The starting design is a 73-residue minibinder with three helices, set against a SWIM-type domain-containing protein. Nothing here has been assayed: the structures and all effects on binding are a model's predictions.

Target sequence: MDSSIVSKIDKSRTYAEEKERVTITSLQASFDGNHNSYRVTFGEAGWNCQCHYFDTRGICSHTMALERILEGMLVEQARPATTV

Starting design: SLSWKELMEKVDYFLMFVLENADDKRMYRLGINMYYDVFMIKRRGEEHKVDEHAEKLEKAKKIFDEYLKRKAQ

The binder's second helix supplies most of the interface. Its Tyr28, Ile32, Tyr35, Tyr36 and Phe39 lie along the target between Arg57 and Glu71, while its Asp37 and Arg44 form salt bridges with target Arg79 and Glu76. Its Met27, Arg29, Leu30 and Asn33 hold the target's tail, Pro80 to Val84. From helix 1, Asp12 pairs with target Arg68, and Leu19 rests against target Tyr53, Arg57 and Ile59.

All mutations are in the binder. Each mutant is made from and compared with the parent sequence, the best design up to that point.

## Mutant 1

Q: Arg26, early in helix 2, only grazes target Thr83 and Val84. What does Arg26Tyr do?

A: Predicted binding is reduced. The tyrosine finds no lasting partner. Binder Asp37 and Lys59 gain contacts with the target's tail, but Met27, Arg29 and Leu30 lose theirs, suggesting that the tail settles less favorably.

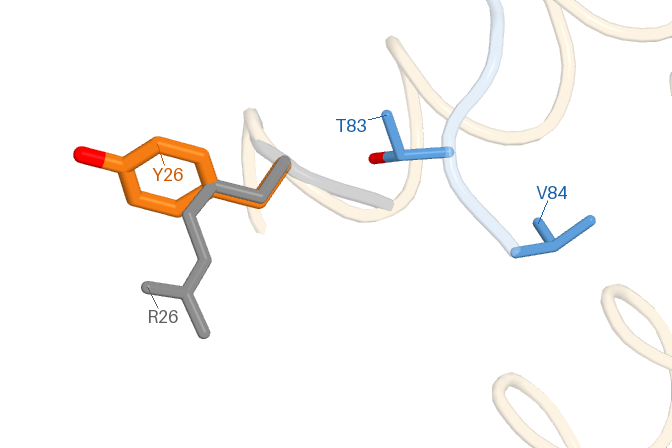
Arg26Tyr beside target Thr83 and Val84, with the old side chain gray, the new one orange and target residues blue. Dashes in these pictures mark polar contacts in a single prediction; only those that persist from model to model count as bonds in the text.

## Mutant 2

Q: Ile32 in helix 2 sits against target Gly58 and Ile59, and Ile63 in helix 3 touches target Val84. How does Ile32Thr + Ile63Leu fare?

A: It is far less likely to bind, by the model, which cannot place it reliably. The smaller, polar threonine may cover target Ile59 poorly, though its effect cannot be separated from that of Ile63Leu.

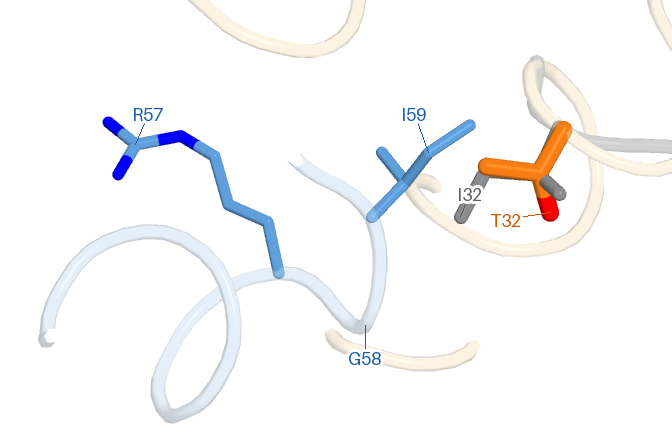
Ile32Thr with target Arg57, Gly58 and Ile59.

## Mutant 3

Q: Leu19 in helix 1 contacts target Tyr53, Arg57 and Ile59. Tyr35 in helix 2 lies on target Met64 and hydrogen-bonds to Arg68. What follows from Leu19Phe + Tyr35Arg?

A: Predicted binding is greatly reduced, and no dependable arrangement emerges. Phenylalanine might crowd the leucine's site, or the new arginine might repel target Arg68. Either or both could be responsible.

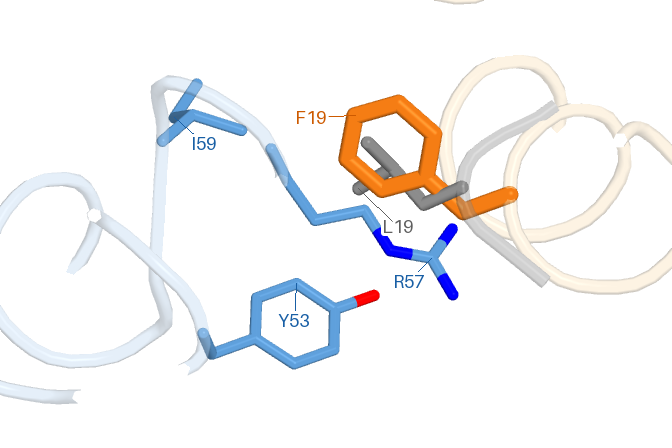
Leu19Phe with target Tyr53, Arg57 and Ile59.

## Mutant 4

Q: Tyr28 in helix 2 leans on target Arg57. What happens with Tyr28Glu?

A: Predicted binding is sharply reduced, leaving the binder's placement uncertain. Glutamate could in principle pair with arginine, but this site probably depends on a broad ring lying against the arginine side chain.

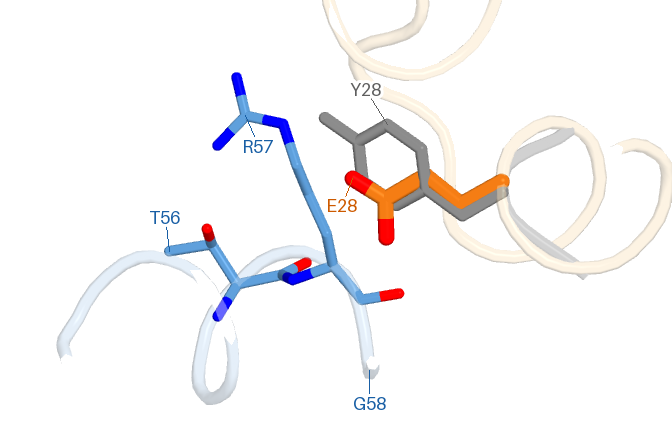
Tyr28Glu, laid onto the parent's pose, with target Thr56, Arg57 and Gly58.

## Mutant 5

Q: Phe39 in helix 2 meets target Glu67 and Glu71. What is the effect of Phe39Met?

A: Predicted binding is improved, and this becomes the parent sequence. Met39 keeps the contact with target Glu67. Binder Tyr35 loses its hydrogen bond to target Arg68, and Tyr36 its contact with target Ile59. A flexible chain may fit here more easily than a rigid ring, but the contacts do not explain the gain.

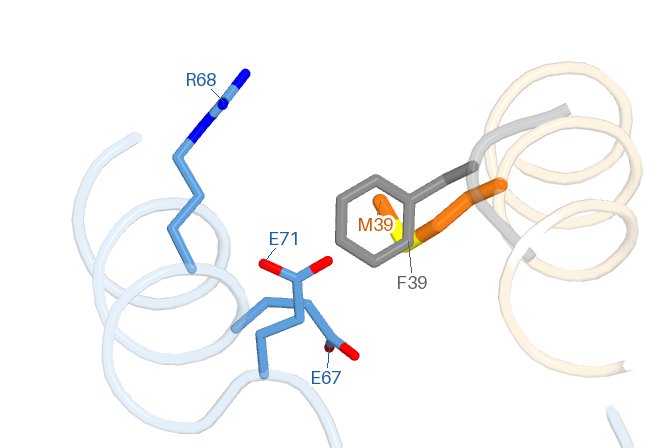
Phe39Met with target Glu67, Arg68 and Glu71.

## Mutant 6

Q: In the new parent's helix 2, Tyr28 touches target Thr56 and Arg57, and Met39 touches target Glu67. How does Tyr28Met + Met39Gln compare?

A: By the model, it is much less likely to bind, and it has no well-defined position on the target. Losing the ring at 28 is a plausible cause, as with Tyr28Glu, but the polar glutamine may contribute.

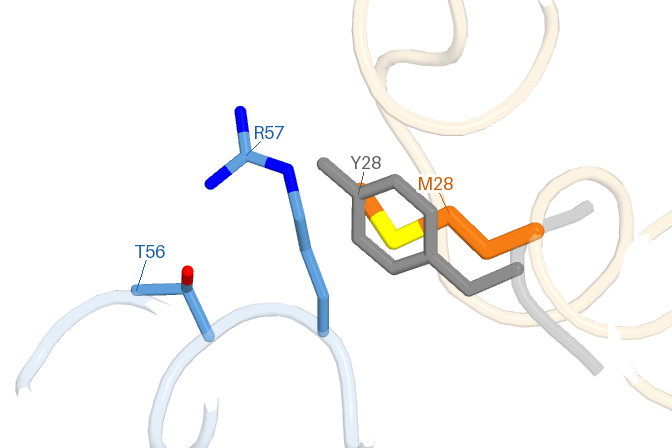
Tyr28Met with target Thr56 and Arg57.

## Mutant 7

Q: Glu20 in helix 1 hydrogen-bonds to target Tyr53. What does Glu20Gln do?

A: Predicted binding is reduced. Gln20 makes no persistent contact, and binder Tyr36 loses a hydrogen bond to target Glu67. A carboxylate may suit this area better than a neutral amide, either as a hydrogen-bond acceptor or through its charge.

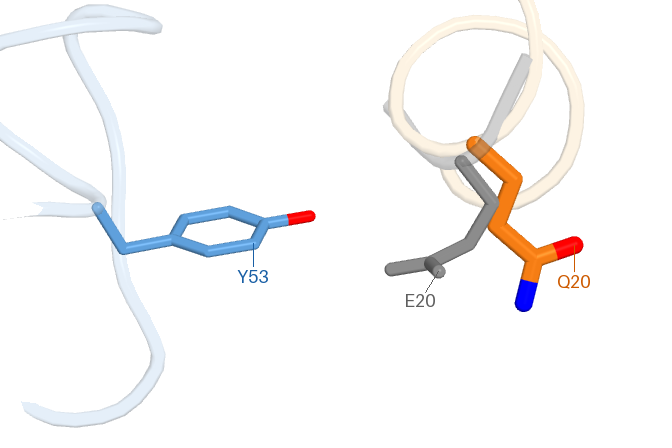
Glu20Gln with target Tyr53.

## Mutant 8

Q: Arg43, late in helix 2, forms a salt bridge with target Glu67 in this parent. What comes of Arg43Asn?

A: The model finds the mutant less likely to bind. Asn43 merely brushes target Glu71 and Gly72, although binder Tyr35 regains its hydrogen bond to target Arg68. Asparagine probably lacks the reach and charge to engage this acidic patch.

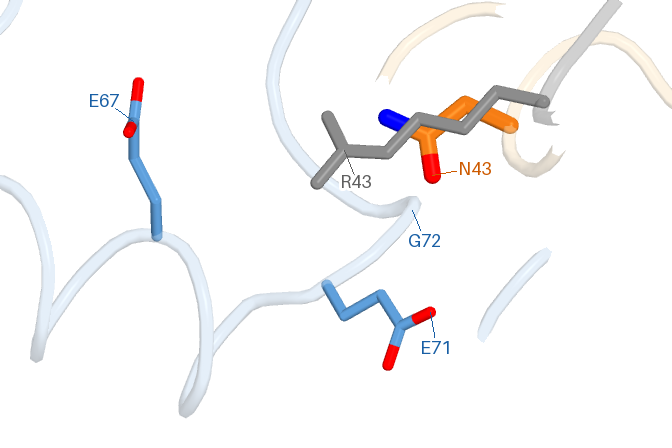
Arg43Asn with target Glu67, Glu71 and Gly72.

## Mutant 9

Q: Met40 in helix 2 rests on target Glu76. How does Met40Tyr fare?

A: It is more likely to bind, by the model, and Met40Tyr joins Phe39Met in the parent sequence. Tyr40 stays against target Glu76, and binder Tyr36 returns to target Ile59. Binder Glu20 and Arg26 lose their contacts with target Tyr53 and Val84, so the Glu20 hydrogen bond appears dispensable here. The broader ring may seat helix 2 better against the target's loop.

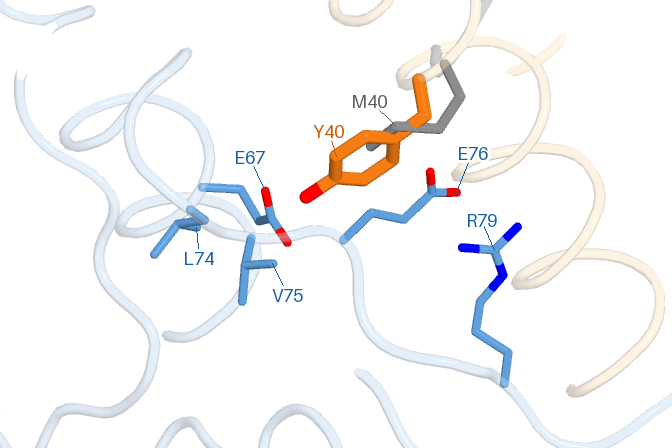
Met40Tyr with target Glu67, Leu74, Val75, Glu76 and Arg79.

## Mutant 10

Q: On helix 2, Leu30 touches target Thr82, and Ile32 covers target Gly58 and Ile59. What happens with Leu30Val + Ile32Met?

A: Predicted binding is reduced. Val30 still reaches target Thr82, while Met32 keeps target Ile59 but leaves Gly58. Helix 1 gains contacts with target Met64 and Tyr53. Branched isoleucine may fit the target's loop more closely, though neither mutation is tested alone.

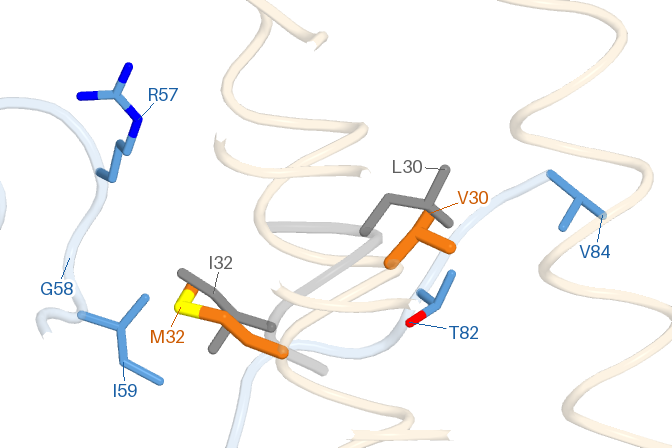
Leu30Val + Ile32Met with target Gly58, Ile59, Thr82 and Val84.

## Mutant 11

Q: Tyr40 in helix 2 lies against target Glu76. What is the effect of Tyr40Lys?

A: Predicted binding is greatly reduced. Lys40 keeps that contact and hydrogen-bonds to the backbone of target Gln77, and binder Leu15, Glu20 and Arg43 also gain contacts. However, binder Met27, Arg29 and Leu30 release the target's tail, as with Arg26Tyr. The lysine may redirect the loop leading into the tail, at a cost that outweighs the additions.

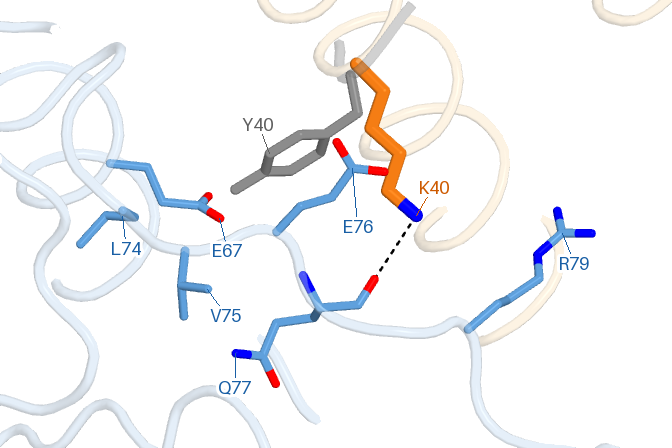
Tyr40Lys with target Glu67, Glu76, Gln77 and Arg79.

## Mutant 12

Q: Tyr35, midway along helix 2, now covers target Ile59 and Met64. What does Tyr35Ala do?

A: The mutant is far less likely to bind, by the model, and yields no trustworthy complex. Alanine's methyl group presumably leaves a gap over this hydrophobic patch.

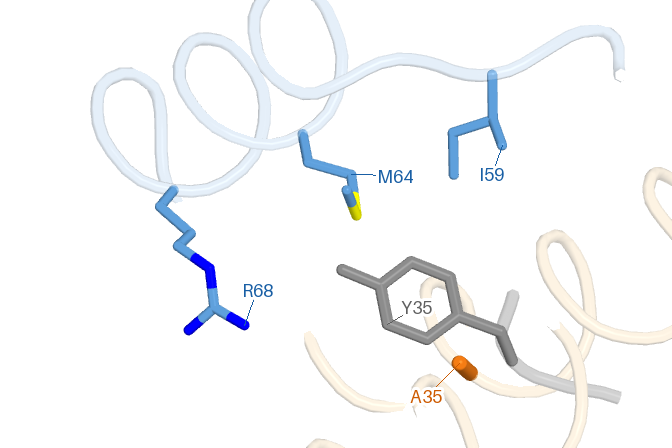
Tyr35Ala with target Ile59, Met64 and Arg68.

## Mutant 13

Q: Arg29 in helix 2 sits against target Pro80. How does Arg29Ile compare?

A: Predicted binding is essentially unchanged, and the parent sequence keeps Arg29. Ile29 also meets target Pro80, while binder Arg26 gains contact with target Val84 and Asn33 a hydrogen bond to target Arg79. The proline seems to need only a nonpolar surface, which either side chain can offer.

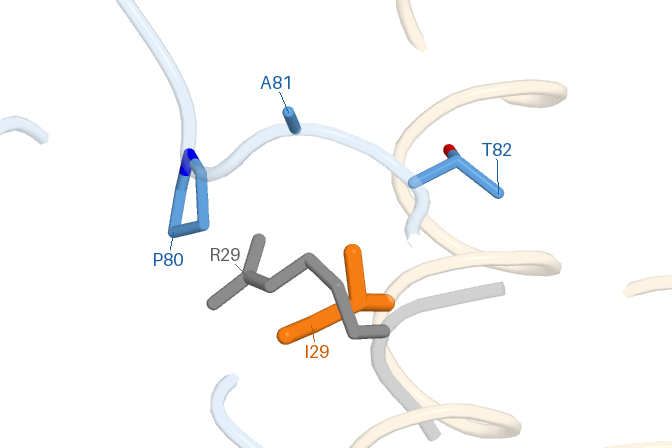
Arg29Ile with target Pro80, Ala81 and Thr82.

## Mutant 14

Q: Tyr35 in helix 2 contacts target Ile59 and Met64, whereas Lys56 in helix 3 has no regular target partner. What follows from Tyr35Trp + Lys56Met?

A: Predicted binding is improved, and both mutations enter the parent sequence. Trp35 spans target Met64 and Glu67, while Met56 stays out of the interface. Binder Tyr36 now reaches target Trp47, Tyr40 meets target Glu67, and Arg43 hydrogen-bonds to the backbone of target Leu74. The larger ring plausibly helps seat the helix, but an indirect contribution from Met56 cannot be excluded.

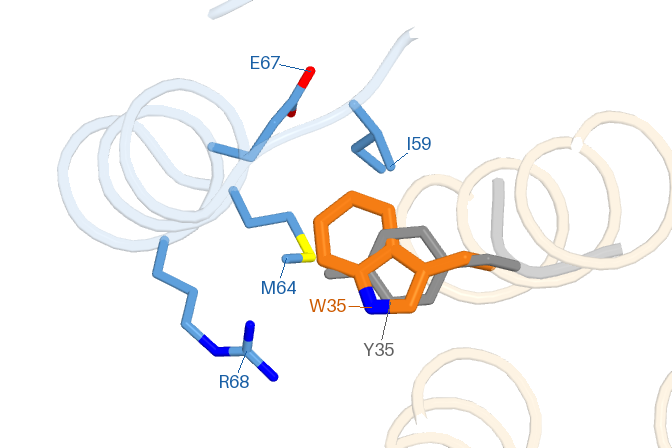
Tyr35Trp with target Ile59, Met64, Glu67 and Arg68.

## Mutant 15

Q: Leu19 in helix 1 rests on target Arg57 and Ile59, and Arg29 in helix 2 on target Pro80. What happens with Leu19Arg + Arg29Phe?

A: Predicted binding is severely reduced, with no reliable placement. A positive charge beside target Arg57 and hydrophobic Ile59 is the likelier problem, since position 29 tolerates isoleucine. Phenylalanine there is not tested alone, however.

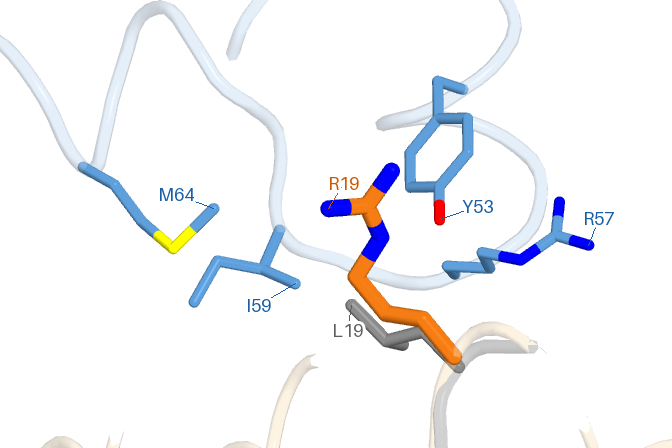
Leu19Arg, laid onto the parent's pose, with target Tyr53, Arg57, Ile59 and Met64.

## Mutant 16

Q: Tyr28 in helix 2 lies against target Arg57. What does Tyr28Phe do?

A: Predicted binding is about unchanged, so the parent sequence retains Tyr28. Phe28 makes the same contact, which suggests that the ring matters here and the hydroxyl adds little.

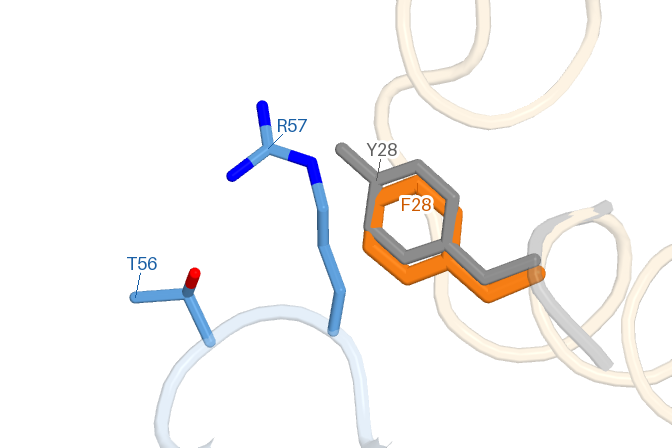
Tyr28Phe with target Thr56 and Arg57.

## The resulting design

The best design overall is: SLSWKELMEKVDYFLMFVLENADDKRMYRLGINMWYDVMYIKRRGEEHKVDEHAEMLEKAKKIFDEYLKRKAQ

It carries Tyr35Trp + Phe39Met + Met40Tyr + Lys56Met. Its predicted binding is greatly improved over the start, and the model is confident of its interface.

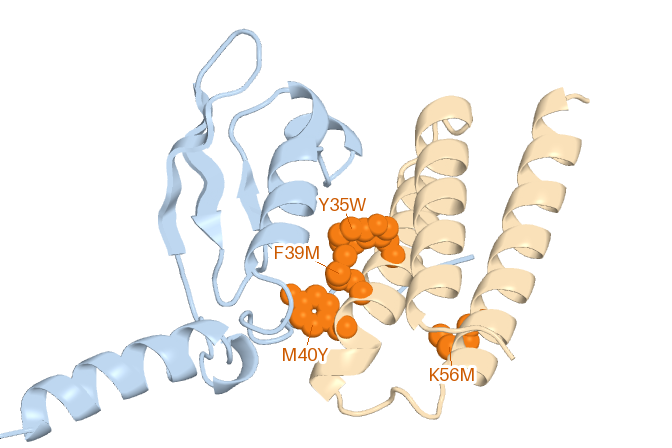
The whole final complex, with the target pale blue, the binder pale orange and side chains that differ from the start as orange spheres.

The predictions favor an interface carried by binder helix 2, with hydrophobic and aromatic side chains at its center. Binder Leu19 and Ile32 cover target Ile59, although both are varied only alongside other mutations. Position 28 suits tyrosine or phenylalanine against target Arg57, position 35 a large aromatic over target Met64, and position 40 tyrosine against target Glu67 and Glu76. Methionine is preferred to phenylalanine at 39, where it ends up beside target Arg68. Binder Tyr36, never varied, nestles among target Trp47, Ile59, Glu67 and Arg79.

Around this center, the predictions favor keeping binder Glu20, Arg26 and Arg43, the last reaching target Thr23 and the backbone of Gly72 and Leu74. Binder Asp12, Asp37 and Arg44 supply salt bridges to target Arg68, Arg79 and Glu76, though their worth is untested. The target's tail is held by binder Leu30, Asn33 and Ile63, and by position 29, which accepts arginine or isoleucine.

By the model, the changes to avoid are removing the ring at 28 or 35, placing lysine at 40, putting a short neutral side chain at 43 and, probably, adding positive charge at 19 or loosening the hold on the tail. Next to target Arg57 and Glu76, the predictions favor an aromatic ring over an opposite charge.